The target was a DUF7678 domain-containing protein: MWHEGTIGVPNDNGKYTVVHYWVKAYDEGSQYGIEGGRISKLTLKVEGKVIYNYDRGEDVPPQNEAAEMALAILMHEYN

The starting antibody Fv, numbered sequentially along each chain, was: VH: QVQLVQSGAEVKKPGASVKVSCKASGYTSEFDFIHWVRQAPGQGLEWMGYILISDGITKYNEKFKGKATMTSDTSASTAYMELSSLRSDDTAVYYCARQELMDDYYLYWGQGTTVTVSS VL: DIVMTQSPSTLSASVGDRVTITCKASQSISSRLAWYQQKPGKAPKLLISDASSLQSGVPSRFSGSGSGTEFTLTISSLQPDDFATYFCQQGYSYPATFGQGTKLEIK

All the structures and binding effects here were computed, and would need experiments to confirm them.

## Step 1: H:D55E and H:D104E

Owing to H:D55E and H:D104E, the predicted complex weakened. (H: and L: mark the binder's heavy and light chains; target residues have no prefix.) In the parent, the best design so far, H:D55 hydrogen-bonded to the V50 backbone, and H:D104 formed salt bridges with K24, K41 and R56. Both changes kept the charge and added length, but the variant could not be placed reliably, leaving the cause open.

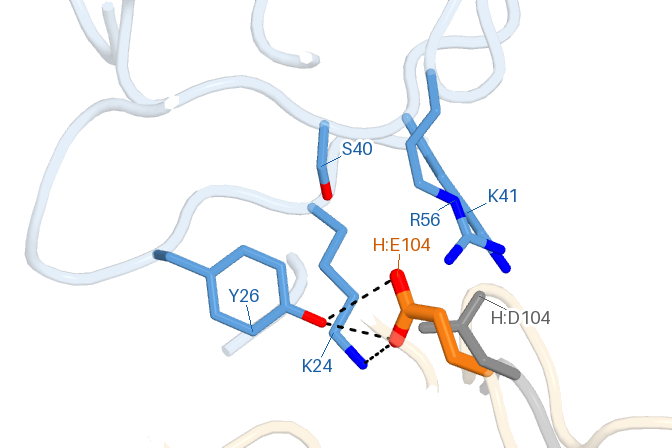
H:D104E near K24, K41 and R56, with the old side chain gray, the new one orange and target residues blue. Here and below, any dashes link polar atoms that lie close in one sampled model; the text follows the consensus of the predictions, so the two can differ.

## Step 2: H:D55E and L:Y92W

Relative to the parent, H:D55E with L:Y92W made the predicted interaction neither stronger nor weaker. The glutamate lost the V50 hydrogen bond, while the CDR-L3 tryptophan kept Y32 and reached S30. Perhaps these effects cancelled; the parent stayed.

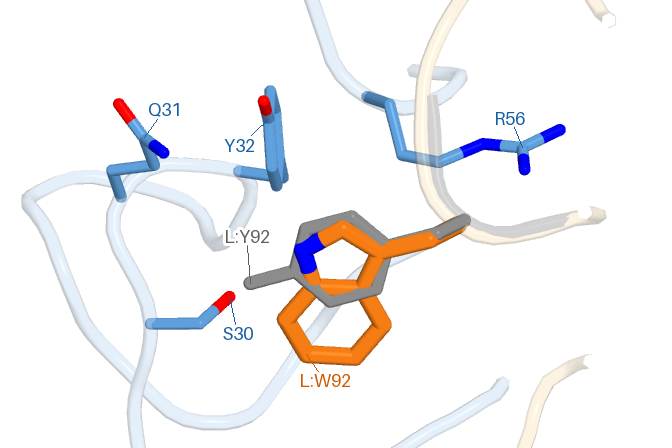
L:Y92W beside S30 and Y32.

## Step 3: H:D104T

With H:D104T, the binder was predicted to bind less readily. No dependable structure emerged, but threonine lacks the charge that had paired this CDR-H3 position with K24, K41 and R56.

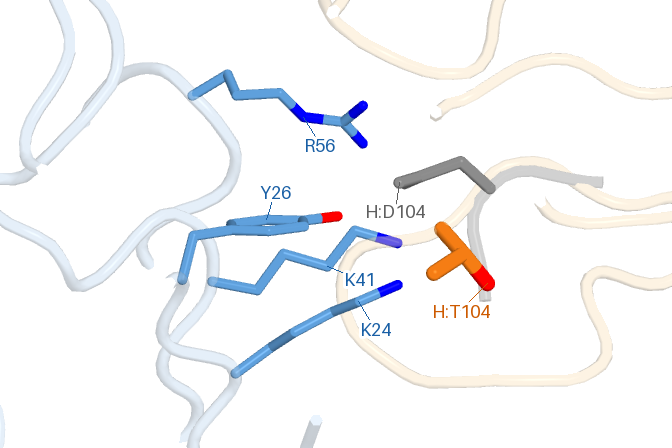
H:D104T overlaid on the parent's pose, near K24, K41 and R56.

## Step 4: H:D55M and H:M102E

Next came H:D55M and H:M102E, probably looser than the parent by prediction. H:M102 had nestled among W2, W22, K24 and K41. Burying a carboxylate against tryptophans may have been costly, though the pose was uncertain and neither change was tested alone.

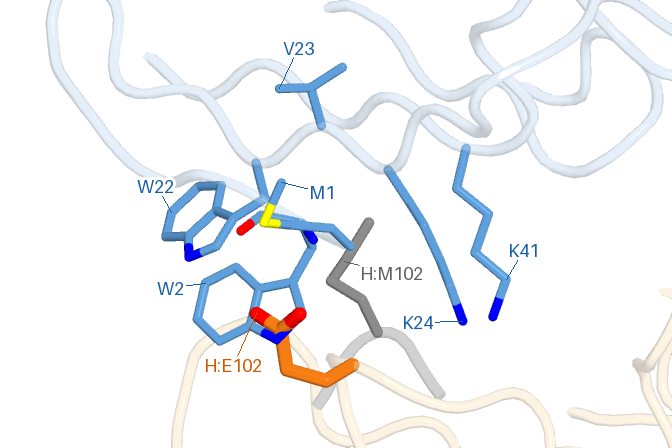
H:M102E overlaid on the parent's pose, among W2, W22, K24 and K41.

## Step 5: H:L101G

Owing to H:L101G, the modelled complex strengthened greatly, and this became the parent. Leucine had rested against W2, which glycine only grazed. Other contacts shifted: H:M102 reached L42 and H:S54 hydrogen-bonded to K45, while some polar links, including the H:E30 salt bridge to K45, disappeared. Glycine may have let CDR-H3 settle more comfortably.

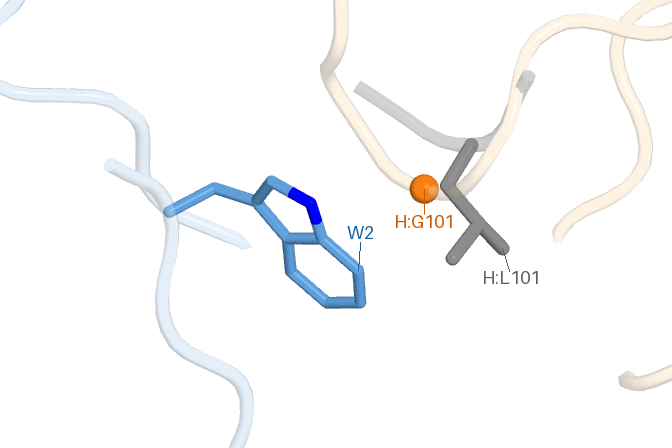
H:L101G beside W2.

## Step 6: H:F31L

Relative to the parent, H:F31L made the predicted interaction stronger, and it was kept. Both side chains lay against W22 and T43, so the contacts alone offered no explanation. Possibly the smaller, more flexible leucine fitted CDR-H1 better against these strands.

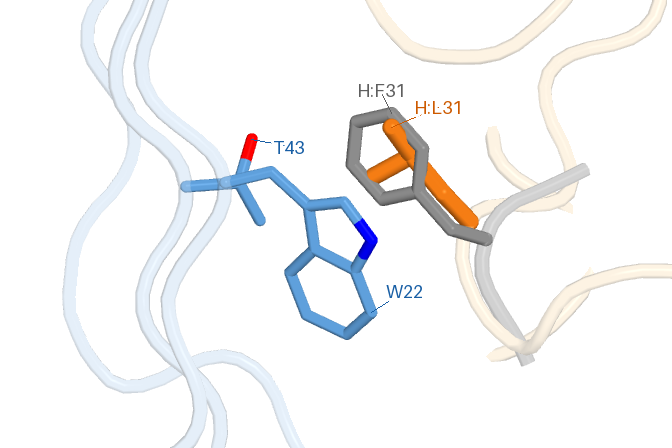
H:F31L against W22 and T43.

## Step 7: H:Y50Q and H:D55E

Carrying H:Y50Q and H:D55E, the binder was expected to bind less readily. Both CDR-H2 positions kept their hydrogen bonds, to target D55 and the V50 backbone respectively. Elsewhere, H:I57 left V50 and H:E30 lost its bond to H20, suggesting an indirect cost.

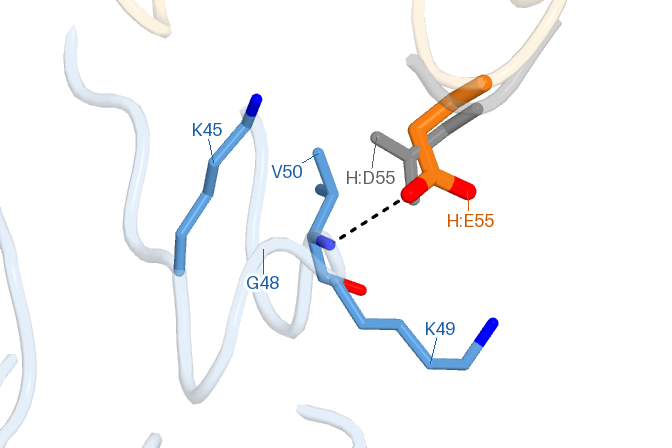
H:D55E near K45 and V50.

## Step 8: H:D55V

For H:D55V, the prediction was probably looser binding than the parent's. Valine still touched V50, but its side chain could not hydrogen-bond to the backbone. H:S54 also lost K45, and H:I57 moved from V50 to N53. Nonpolar contact alone seemed insufficient here.

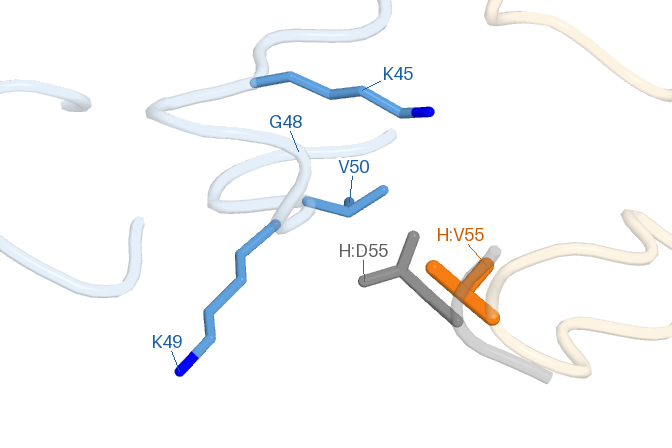
H:D55V near K45 and V50.

## Step 9: H:L52N

Owing to H:L52N, the computed complex weakened. Leucine had only brushed V50; asparagine made no lasting contact, and H:D55 lost its bond to the V50 backbone. The leucine may have helped by holding CDR-H2 in position.

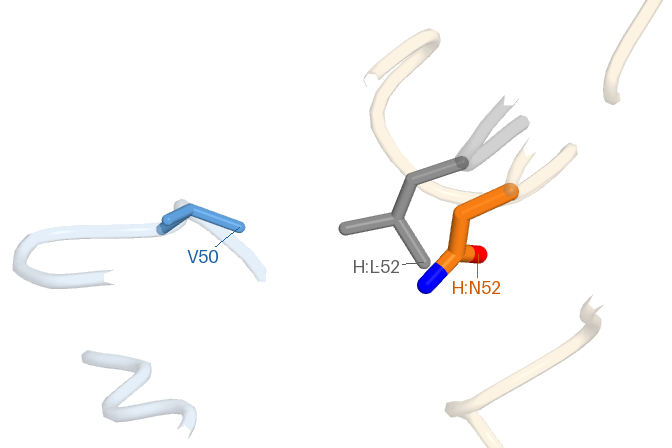
H:L52N beside V50.

## Step 10: H:D104G

Relative to the parent, H:D104G made the predicted interaction far weaker. The salt bridges to K24, K41 and R56 vanished, H:M102 lost its packing with K24, and L:R32 now sat near that same lysine. The aspartate had apparently been balancing a crowd of positive charges.

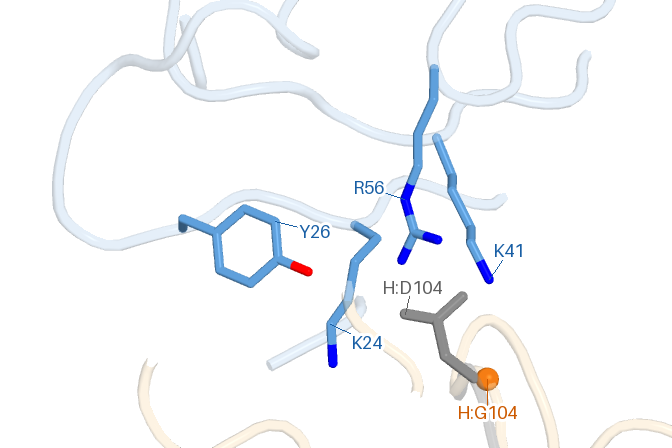
H:D104G facing K24, K41 and R56.

## Step 11: H:G101Y and L:Y94Q

With H:G101Y and L:Y94Q, the binder was predicted to bind about as before, and neither change was kept. The new tyrosine leaned on W2, while the glutamine held its bond to target D55 but lost R56. H:Y50 switched from target D55 to N53 and D59. The changes' separate effects remained unknown.

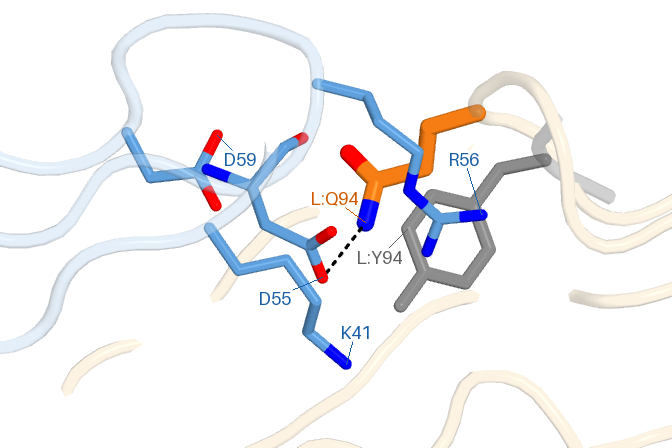
L:Y94Q near target D55 and R56.

## Step 12: H:D104S

Then came H:D104S, computed as probably looser than the parent. Serine scarcely reached K24 and K41, and L:R32 again approached the like-charged K24. As with threonine, a hydroxyl seemed a poor substitute for a negative charge.

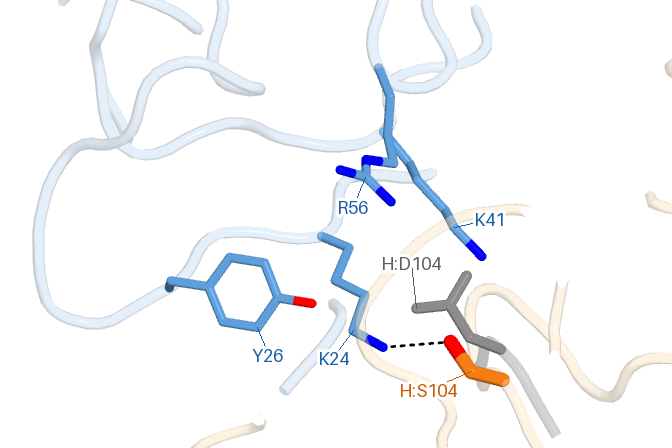
H:D104S facing K24, K41 and R56.

## Step 13: H:D55W

Owing to H:D55W, the predicted complex weakened sharply. Tryptophan lay against K45 and V50, but the V50 backbone bond went, as did the bond from H:S54 to K45. As with valine, packing apparently could not repay the lost polar contacts.

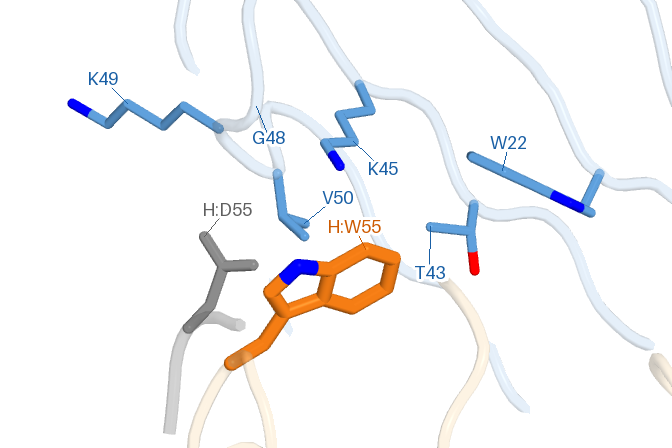
H:D55W near W22, K45 and V50.

## Step 14: H:E30R and H:S54N

Relative to the parent, H:E30R with H:S54N made the modelled interaction stronger, and both were carried forward. Arginine kept the W22 contact and the backbone bond to K45 but lost H20. Asparagine gave up K45, H:D55 lost its V50 hydrogen bond, and H:I57 left V60. These losses did not explain the gain.

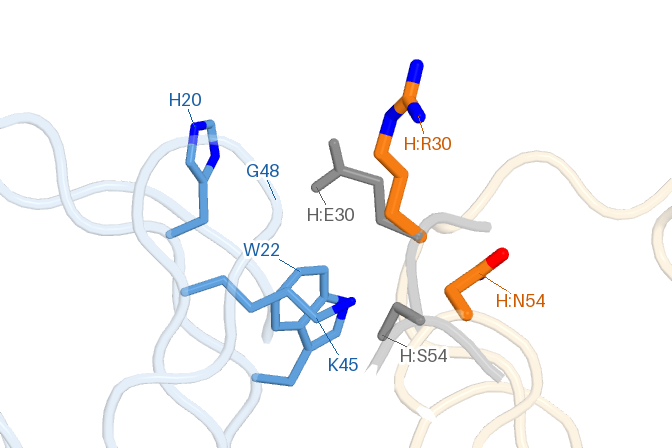
H:E30R and H:S54N near H20, W22 and K45.

## Step 15: H:R30E and H:Q99P

Given H:R30E and H:Q99P, the binder was predicted to bind more readily, and it became the parent. The returning glutamate recovered its bond to H20, while H:D103 lost its backbone bond to K41. Glutamine had barely reached K41, and proline made no persistent contact. It may have stiffened CDR-H3, but neither change could be credited alone.

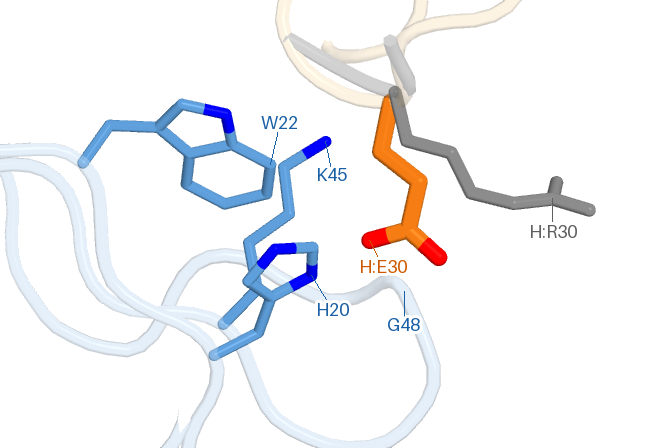
H:R30E near H20, W22 and K45.

## Step 16: H:M102I and H:Y106F

For H:M102I with H:Y106F, the prediction was probably a looser complex than the parent's. Isoleucine kept methionine's partners, and neither residue at H:106 engaged the target steadily. H:D104 lost its bond to Y26, though H:D103 and H:E30 gained contacts. A branched side chain may have fitted less well, but the contacts gave no clear cause.

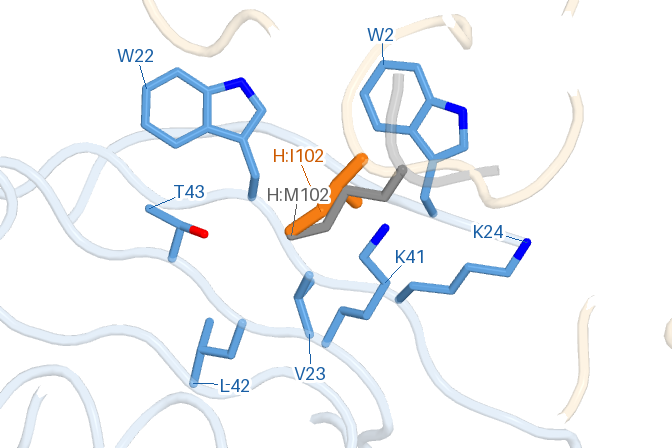
H:M102I among W2, W22, K24 and K41.

## Step 17: H:D55E and H:G101Y

Owing to H:D55E and H:G101Y, the computed complex weakened greatly. Glutamate kept the V50 contact and the K45 salt bridge that aspartate had by then formed. Tyrosine pressed against W2, while H:M102 lost V23 and H:D104 lost Y26, which L:Y92 picked up. Bulk may have displaced CDR-H3, yet each change had also appeared in a neutral pair, so context seemed to matter.

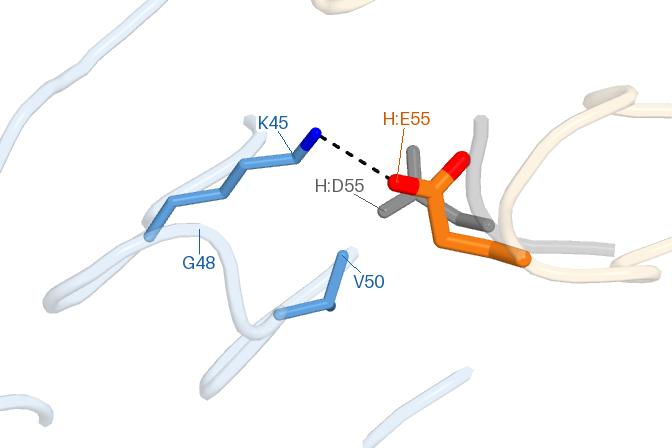
H:D55E near K45, G48 and V50.

## Step 18: H:D104Q

Relative to the parent, H:D104Q made the predicted interaction weaker. Glutamine preserved the hydrogen bond to Y26 but lost the salt bridges to K41 and R56, again pointing to the importance of charge.

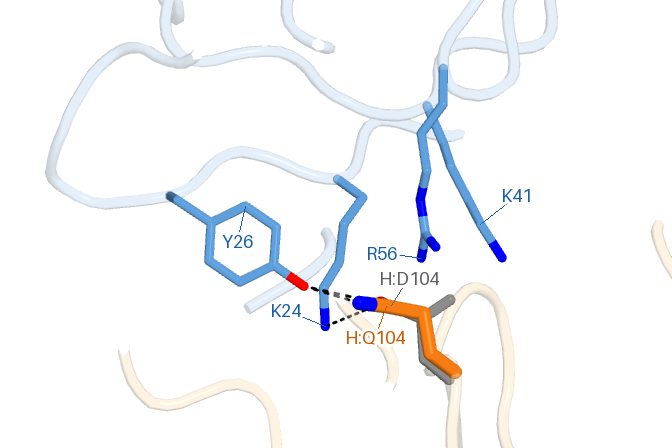
H:D104Q near Y26, K41 and R56.

## What the predictions favored

The best design came from step 15 and carried H:F31L, H:S54N, H:Q99P and H:L101G: VH: QVQLVQSGAEVKKPGASVKVSCKASGYTSELDFIHWVRQAPGQGLEWMGYILINDGITKYNEKFKGKATMTSDTSASTAYMELSSLRSDDTAVYYCARPEGMDDYYLYWGQGTTVTVSS VL: DIVMTQSPSTLSASVGDRVTITCKASQSISSRLAWYQQKPGKAPKLLISDASSLQSGVPSRFSGSGSGTEFTLTISSLQPDDFATYFCQQGYSYPATFGQGTKLEIK

It was predicted to bind far better than the start, with a confidently modelled interface.

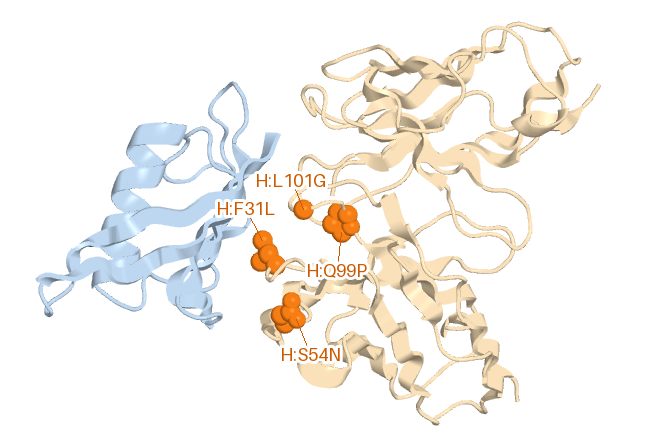
The whole final complex, with the target pale blue, the binder pale orange and side chains differing from the start as orange spheres.

The predictions favored a CDR-H3 with methionine at H:102 against W2 and W22, followed by aspartates at H:103 and H:104 facing K24, K41 and R56. Glycine at H:101 and leucine at H:31 each helped on their own, whereas H:N54 and H:P99 were supported only within paired changes.

Around that core, the favored interface used aspartate at H:55 beside K45 and V50, a supporting leucine at H:52, tyrosines at H:50 and L:94 on target D55, lysine at H:59 opposite D59, and an aromatic ring at L:92 on Y32. H:30 met W22 as either glutamate or arginine.

The predictions argued against removing the charge at H:104, putting hydrophobic side chains at H:55 or placing asparagine at H:52. Less certainly, they also discouraged replacing H:M102 or returning bulk to H:101.